# Tuning a minibinder against a DinB superfamily protein

The target is a DinB superfamily protein from Bacteroidota, possibly a single domain of it. Its site combines a long loop, which exposes backbone groups and hydrophobic side chains, with a neighboring helical surface rich in glutamate.

Target sequence: MIAENVSEIIIRDLEKLKTEISLFKVEENIWKVKATVTNSAGNLTLHLCGNLQHFIGAVLGGSGYIRNREMEFTLKNIPRTELLEEIERTIQAVSTGLNSITDGELYIDYPLEKNGKKSSKAFFLLHLVAHLNYHLGQVNYLRRILE

Starting binder, 70 residues: SKEDKKAIKQLRQLFKMYVENGGTKYKLLIFQAFAKKILKKSKDKKTRKKARKLQRKAERIARKKKKKKK

Modelled complex:
């Protein structure tokens, strides 16, 4: 099933995110930025977790997750252990939220609009894959620049 | 009001999910931010009282969780 392949790719990249957060030699660097970069690796991690727990976990999977997007970007100094736990919760939410989605269902519109336009569940899931990979790359480079 | 009732329902849901079940620092901060928003926005004394009561309960639970194990 296509949704199973999407789940595998997202979970693979969430595991890479756990590795990136674990690889910070100085825990405080998780929350630092440099030059004109505005978002720390910690804030990007909170953002990816909130994004996926909301759009897959809550909207598709009915988890009841309540997102606070503003705090994904304004909170600082959440302990590394809690970030790793939050990533793990996100992996579970993705697995649960996509577990029962059939290929036929993927051609039905995603329940929420973006910019006043509806898109298929398939298109929106591809957007989420791209979004995760994009920010994972930002986390990798922030770690390598700061350390 | 209808908005106040929805907000309190969401706050109670956040309390159950994020505080009662061994909330982390991150989850507690999300809960407190939502409660603070209700307290700033709502003019209804009953609504504000409900929000403050949940805040105090969350703080008590958070303090109990911080106890060191022996």
């Amino acid at each position: 099933m296509i949704a199973e392949n999407v789940s595998e790719i997202i979970i693979r990249d969430l595991e890479k995110l756990k590795t990136e957060i674990s690889l910070f030699k100085v825990e405080e660097n998780i929350w630092k930025v440099k030059a004109t970069v505005t978002n720390s690796a910690g804030n990007l991690t909170l953002h990816l977790c909130g994004n996926l727990q909301h759009f897959i976990g809550a909207v598709l999977g009915g988890s009841g997750y309540i997102r606070n997007r503003e705090m994904e970007f304004t909170l600082k100094n959440i302990p590394r252990t809690e970030l790793l736990e939050e990533i793990e919760r996100t992996i579970q939410a993705v697995s649960t939220g996509l577990n029962s989605i059939t290929d036929g269902e993927l051609y039905i519109d995603y329940p929420l609009e973006k910019n006043g336009k509806k898109s298929s569940k398939a298109f929106f899931l591809l957007h989420l894959v791209a979004h995760l990979n994009y920010h994972l790359g930002q986390v990798n480079y922030l770690r390598r620049i700061l350390e | 009001s209808k908005e106040d009732k929805k907000a309190i329902k969401q706050l109670r849901q956040l309390f159950k999910m994020y505080v009662e079940n061994g909330g982390t620092k991150y989850k507690l901060l999300i809960f407190q931010a939502f409660a603070k928003k209700i307290l700033k926005k709502s003019k209804d004394k009953k609504t504000r009282k409900k929000a403050r009561k949940l805040q105090r309960k969350a703080e008590r639970i958070a303090r109990k969780k911080k106890k060191k194990k022996k």

Every structure and outcome here is computed, and none has been measured in an experiment.

At the start, the binder's first helix lies against the target loop at Gly64 and Ile66. Its second helix covers target Met71, Leu75 and Ile78 and reaches the helical residues Glu82 and Glu86. Each candidate mutates the running best binder and is compared with it.

## 1. Leu14→Ala

Leu14→Ala ranks far higher and becomes the running best. In the binder's first helix, leucine rests against target Ile66, whereas alanine has no lasting contact. The binder shifts: its Met17 moves from target Gly64 to Tyr65, its Tyr26 gains a hydrogen bond to target Glu86, and its Lys25 lets go of target Asn77 and Ile78. Removing bulk may allow a better overall fit.

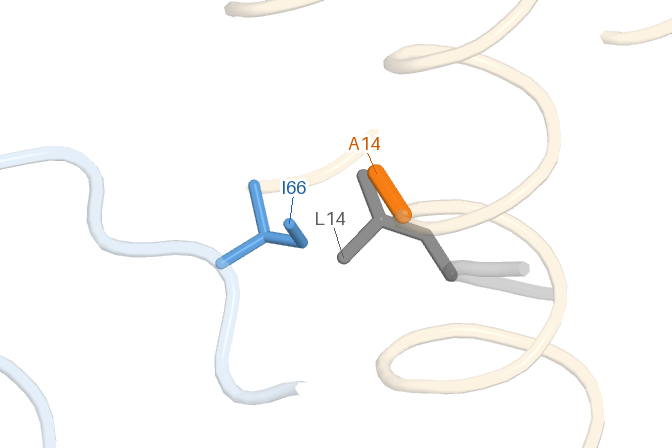
Leu14→Ala beside target Ile66, with the old side chain in gray, the new one in orange and the target in blue. Only one of the repeated predictions is pictured each time, with dashes for its possible hydrogen bonds; only those that persist from model to model count as bonds in the text.

## 2. Thr24→Asn/Tyr26→Phe/Leu29→Val

Thr24→Asn/Tyr26→Phe/Leu29→Val is predicted to bind worse. In the loop between the binder's helices, position 24 loses contact with target Glu82. In the second helix, phenylalanine lacks the hydroxyl to bond with target Glu86, and position 29 trades target Leu75 for Glu82. The binder docks differently, and no single mutation can be blamed.

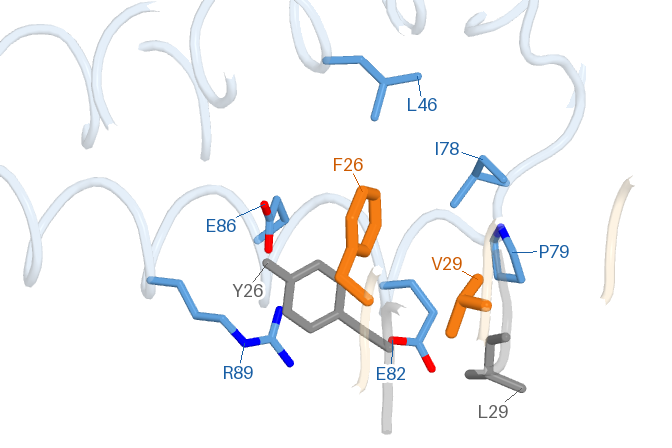
Tyr26→Phe and Leu29→Val near target Leu46, Ile78, Glu82 and Glu86, with the old binder overlaid on the new pose.

## 3. Ala33→His

Ala33→His leaves the ranking about level and is not kept. Alanine, in the second helix, touches target Met71. Histidine retains that contact and adds hydrogen bonds to target Asn68 and Glu70. These may only repay the cost of pulling polar groups away from water.

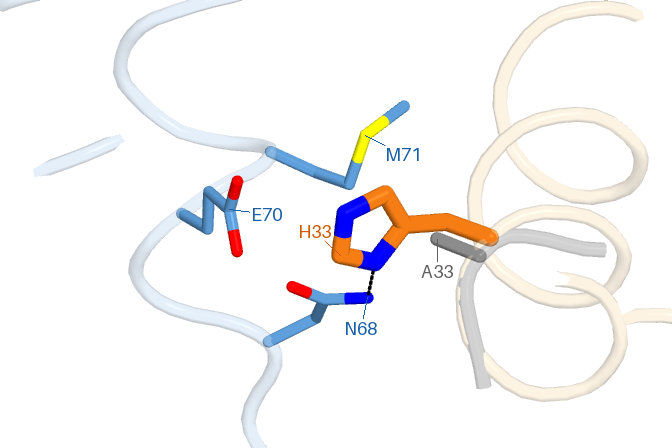
Ala33→His with target Asn68, Glu70 and Met71.

## 4. Tyr18→His

With Tyr18→His, the candidate ranks far lower. Tyrosine reaches from the first helix to hydrogen-bond with the backbone of target Ile66. Histidine may be too short to span that gap, though the mutant cannot be placed reliably enough to tell.

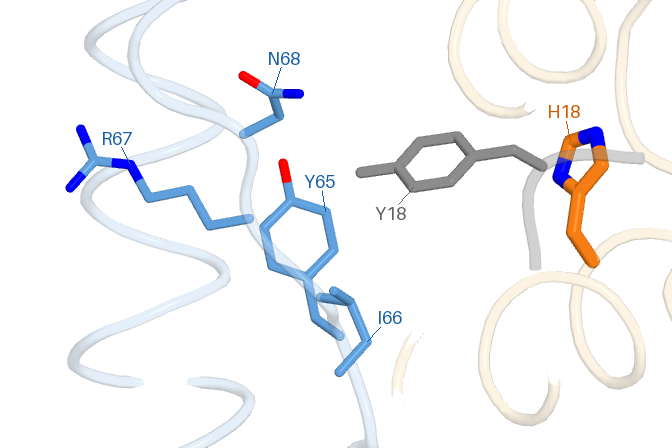
Tyr18→His overlaid on the earlier pose, beside target Tyr65, Ile66, Arg67 and Asn68.

## 5. Gln13→Asn/Tyr26→Phe

Gln13→Asn/Tyr26→Phe is predicted to bind much more weakly. Gln13, in the binder's first helix, lies against target Ile66, which the shorter asparagine only grazes. Phenylalanine preserves the ring's contacts with target Leu75, Ile78 and Glu82 but loses the hydrogen bond to Glu86. Either loss could matter, or both.

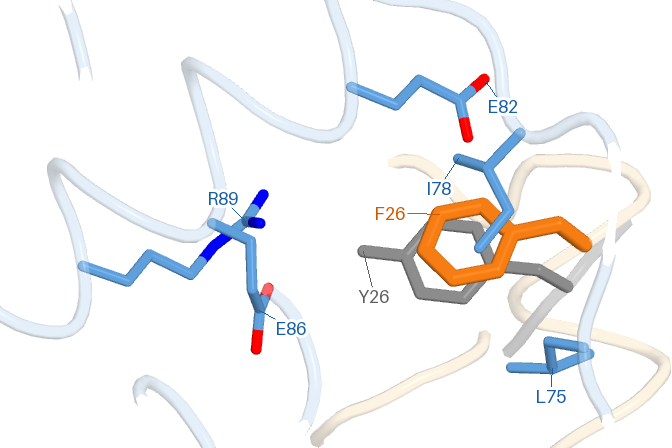
Tyr26→Phe among target Leu75, Ile78, Glu82 and Glu86.

## 6. Gln13→His

Gln13→His ranks lower. Both side chains lean on target Ile66, so the contacts do not explain the drop. A flexible amide may suit this edge of the loop better than a rigid ring.

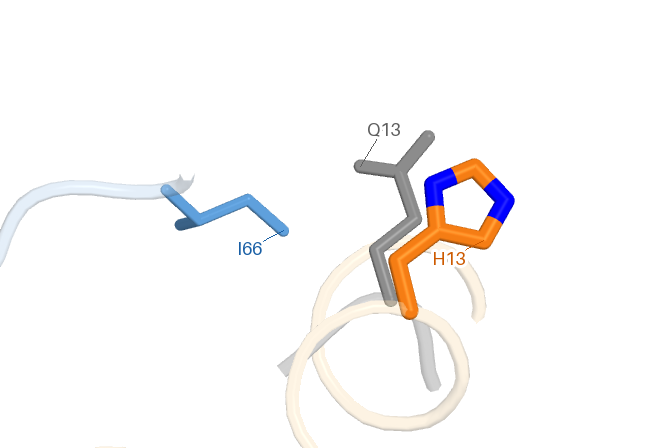
Gln13→His next to target Ile66.

## 7. Phe34→Ile

Phe34→Ile is predicted to destabilize the complex. From the second helix, phenylalanine spans target Ile66 and Asn68, while isoleucine reaches only Asn68. Binder Ala14 now meets target Ile66, but its methyl group is probably a poor substitute for a broad aromatic face.

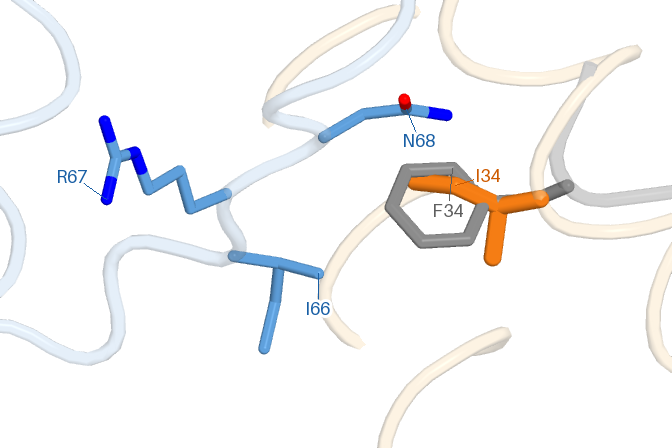
Phe34→Ile with target Ile66, Arg67 and Asn68.

## 8. Met17→Gln/Ala33→His

Met17→Gln/Ala33→His is predicted to bind more tightly, and both mutations are carried forward. In the first helix, glutamine keeps methionine's contacts with target Tyr65 and Ile66 and adds a hydrogen bond to the Ile66 backbone. Binder His33 again bonds to target Asn68 and Glu70.

Since Ala33→His alone makes little difference, the gain probably comes from glutamine or from the pairing. Exposed loop backbone offers hydrogen-bonding partners that an amide can satisfy far better than methionine can.

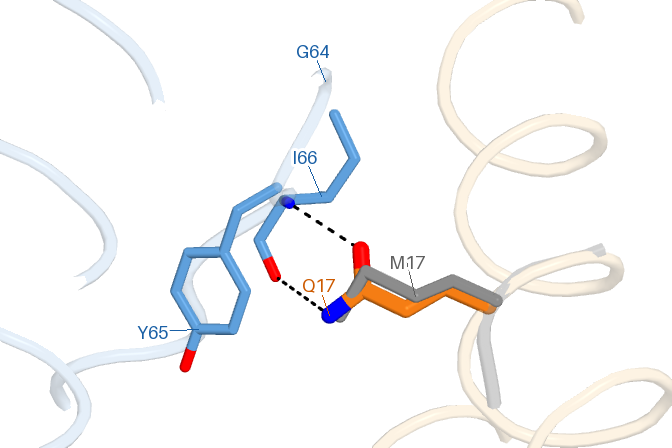
Met17→Gln against target Gly64, Tyr65 and Ile66.

## 9. Gln17→Leu/Lys27→Pro/Leu29→His

The candidate carrying Gln17→Leu/Lys27→Pro/Leu29→His ranks far lower. Its docking is uncertain, so only the old contacts offer clues. Leucine cannot make glutamine's bond to the target Ile66 backbone, and histidine puts a polar ring where leucine meets target Leu75. Proline removes a positive charge near target Arg89, but may distort the second helix.

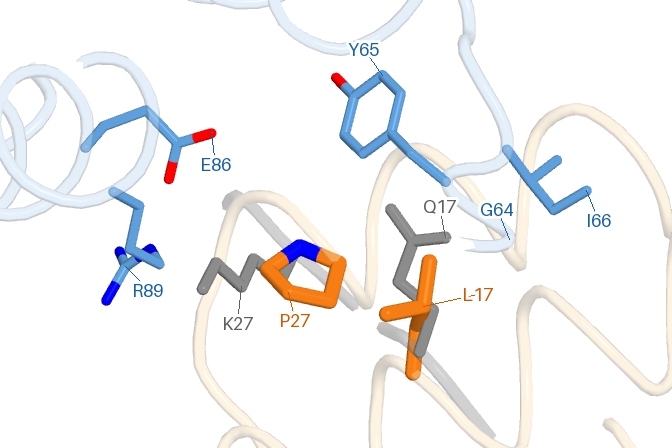
Gln17→Leu and Lys27→Pro overlaid on the earlier pose, near target Tyr65, Ile66, Glu86 and Arg89.

## 10. Gln17→His/Tyr26→His/Ile30→Leu

Gln17→His/Tyr26→His/Ile30→Leu is predicted to bind far worse. No dependable arrangement emerges. In the running best, binder Gln17 bonds to the target loop, Tyr26 bonds to target Glu86, and Ile30, in the second helix, covers target Asn68, Met71 and Leu75. Changing separate anchors together may be too disruptive, but their individual costs are unknown.

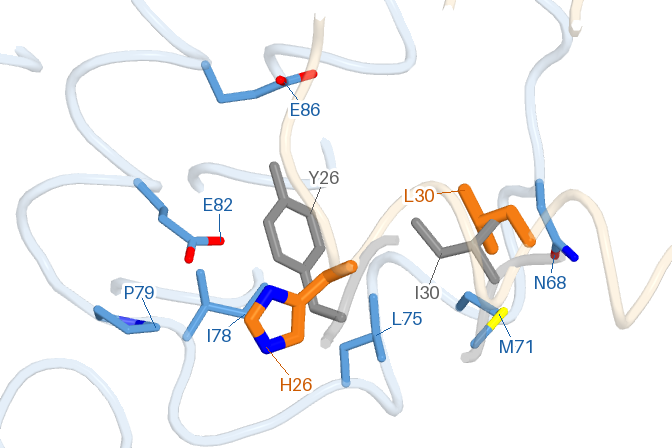
Tyr26→His and Ile30→Leu with target Asn68, Met71, Leu75, Ile78 and Glu86.

## 11. Lys9→Arg/Ile30→Leu/Lys70→Gln

Lys9→Arg/Ile30→Leu/Lys70→Gln ranks higher and takes over as the running best. Binder positions 9, in the first helix, and 70, at the chain's end, make no persistent target contact before or after. Position 30 keeps target Asn68 but exchanges Met71 and Leu75 for Ile66.

As the pose shifts, binder Gln13 bonds to the target Gly64 backbone and binder Asn21 reaches target Arg89. Hydrogen bonds from binder Tyr18 to target Ile66 and from binder His33 to target Glu70 disappear. Leucine's different branching plausibly drives the shift, although no candidate isolates it.

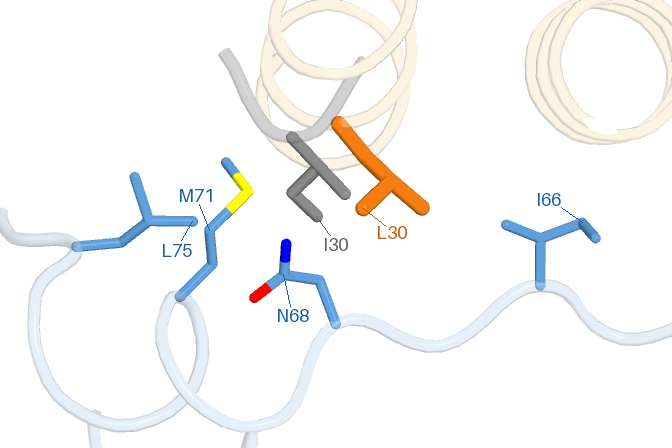
Ile30→Leu among target Ile66, Asn68, Met71 and Leu75.

## 12. Gln13→His/Ala14→Val/Leu30→Gln

Gln13→His/Ala14→Val/Leu30→Gln is predicted to destabilize the complex greatly. Histidine maintains the contacts with target Gly64 and Ile66, and valine presses on Ile66 where alanine only brushes it. However, position 30 gives up target Ile66 and Asn68, and binder Gln17 loses both its packing and its hydrogen bond with Ile66. Added bulk at 14 and lost hydrophobic cover at 30 may both contribute.

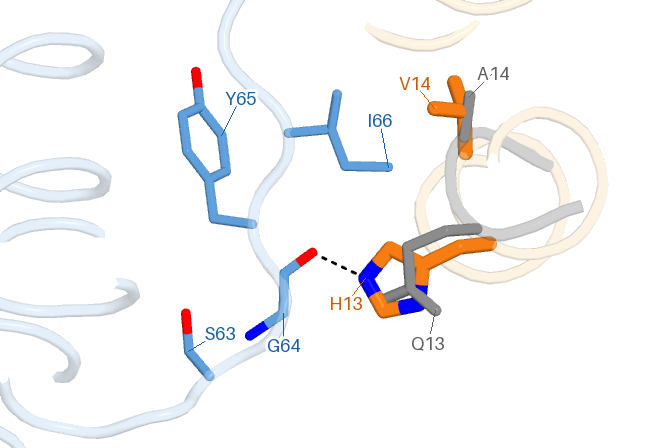
Gln13→His and Ala14→Val beside target Ser63, Gly64, Tyr65 and Ile66.

## 13. Ala14→Thr/Asn21→His

Weaker binding is predicted for Ala14→Thr/Asn21→His. Threonine settles against target Ile66, while position 21, farther along the first helix, stays on target Arg89 and adds a hydrogen bond through its own backbone. Meanwhile, binder Leu30 loses target Ile66 and Asn68. A larger residue at 14 may again displace a more useful contact, though the two mutations are not separated.

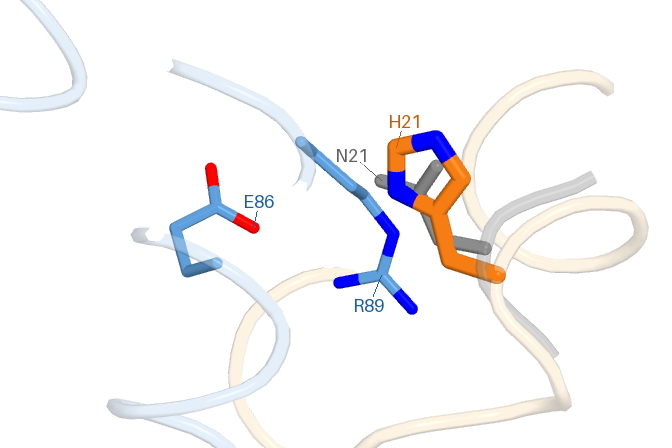
Asn21→His near target Glu86 and Arg89.

## 14. Arg9→Lys/Gln17→Met/His33→Ala

Arg9→Lys/Gln17→Met/His33→Ala, which restores three starting residues, ranks far lower. Position 9 stays clear of the target. Methionine forfeits the bond to the target Ile66 backbone, and alanine the bond to target Asn68. Binder Tyr18 regains its bond to the loop, but binder Gln13 comes away from target Gly64 and Ile66. The result fits an important role for the amide at 17.

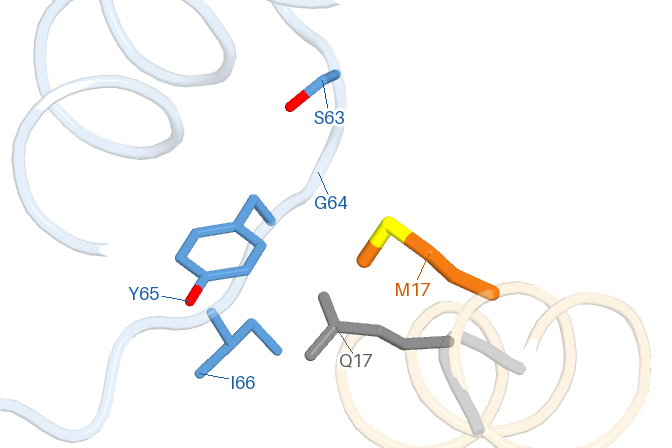
Gln17→Met with target Ser63, Gly64, Tyr65 and Ile66.

## 15. Asn21→Lys/His33→Ser

With Asn21→Lys/His33→Ser, the binder is predicted to bind much worse. Serine preserves the bond to target Asn68 and the contact with Met71, while lysine hardly reaches target Arg89. Binder Gln17 loses its hold on target Tyr65 and Ile66, and binder Tyr18 engages them instead. Repulsion between lysine and arginine could prompt this rearrangement, but serine may share the responsibility.

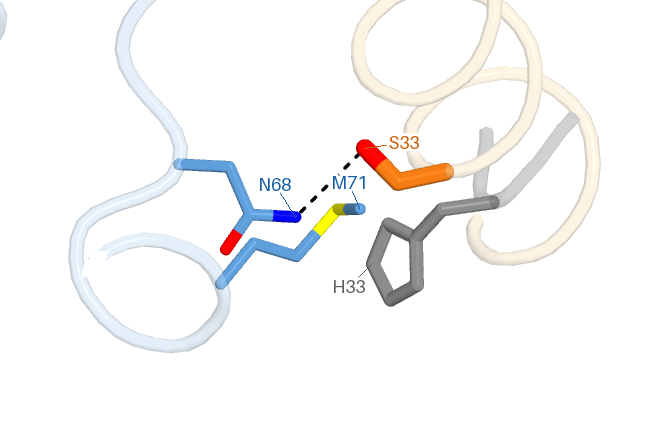
His33→Ser beside target Asn68 and Met71.

## 16. Asn21→Tyr

Asn21→Tyr ranks lower. Tyrosine retains asparagine's contact with target Arg89, extends to Tyr65 and Glu86, and hydrogen-bonds to target Gln53. These richer contacts do not account for the outcome; fitting in the large ring may carry a cost of its own.

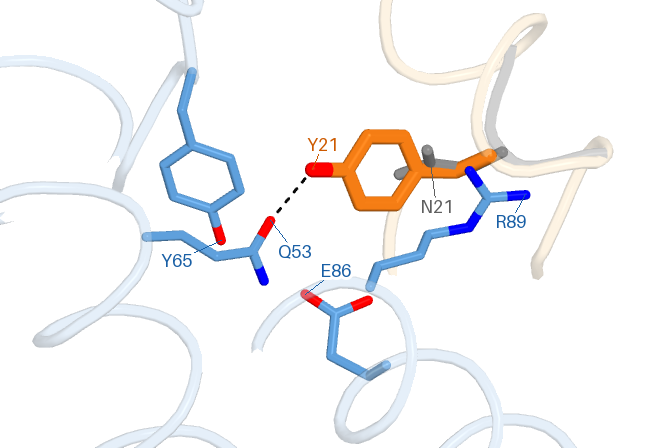
Asn21→Tyr among target Gln53, Tyr65, Glu86 and Arg89.

## 17. Gln17→Arg/Tyr26→Met/Leu29→Arg

Gln17→Arg/Tyr26→Met/Leu29→Arg is predicted to bind far more weakly. The binder finds no convincing placement. It lacks the amide that bonds to target Ile66 and the ring that nestles among target Leu46, Leu75 and Ile78, and it bears a charge where leucine meets target Leu75. Any of these changes could be damaging.

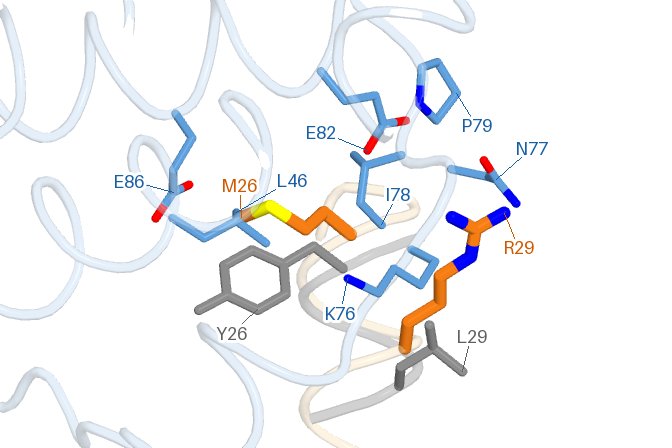
Tyr26→Met and Leu29→Arg near target Leu46, Lys76, Ile78, Glu82 and Glu86.

## 18. Tyr26→Glu/Phe34→Asn

Tyr26→Glu/Phe34→Asn ranks far below the running best. Its position on the target is unresolved. Glutamate would bring negative charge to a hydrophobic patch flanked by target Glu82 and Glu86, and asparagine removes the aromatic cover from target Ile66. Repulsion and lost packing are both plausible causes.

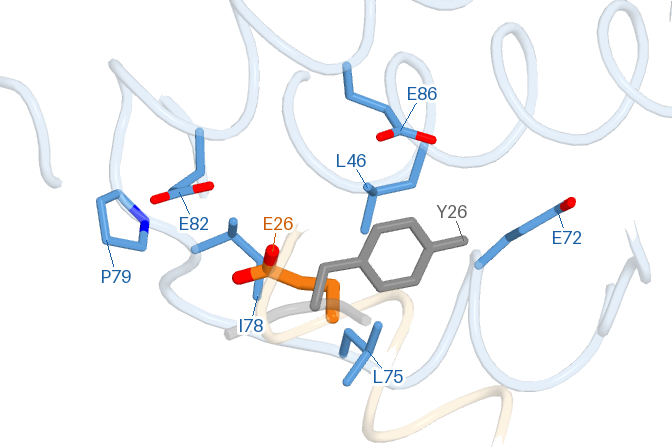
Tyr26→Glu with target Leu46, Leu75, Ile78, Glu82 and Glu86.

## The resulting design

Candidate 11 is the overall best, ranking far higher than the start with a confidently predicted interface. It carries Lys9→Arg/Leu14→Ala/Met17→Gln/Ile30→Leu/Ala33→His/Lys70→Gln.

Final sequence: SKEDKKAIRQLRQAFKQYVENGGTKYKLLLFQHFAKKILKKSKDKKTRKKARKLQRKAERIARKKKKKKQ

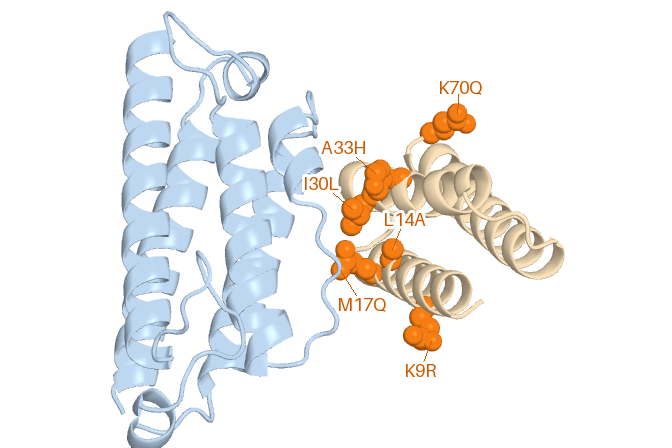
The whole final complex, with the target in pale blue, the binder in pale orange and the side chains that differ from the start as orange spheres.

## What this target wants from a binder

Along the binder's first helix, the predictions favor glutamines at 13 and 17, long enough to lie against the target loop and bond to the backbone of Gly64 and Ile66. Between them, position 14 does best as a small alanine. At 21, facing target Arg89, a compact, neutral asparagine is preferred to tyrosine. Binder Tyr18 is worth keeping, since histidine there ranks far lower in an earlier pose.

Along the second helix, the predictions favor tyrosine at 26, set among target Leu46, Leu75, Ile78 and Glu86. Every candidate replacing it ranks lower, although each carries other mutations too. Binder Leu29 supplies hydrophobic cover for target Leu75, as binder Leu30 and Phe34 do for target Ile66. Binder Lys25 bonds to target Asn77 and Glu82, and binder Lys27 forms a salt bridge with target Glu86. Binder His33 bonds to target Asn68 but shows no benefit alone.

The predictions argue against bulk at 14, losing the amide at 17 or the aromatic rings at 26 and 34, and combinations that put polar or charged groups on the hydrophobic patches. They favor side chains that let both helices sit well together, even over those that make more contacts locally.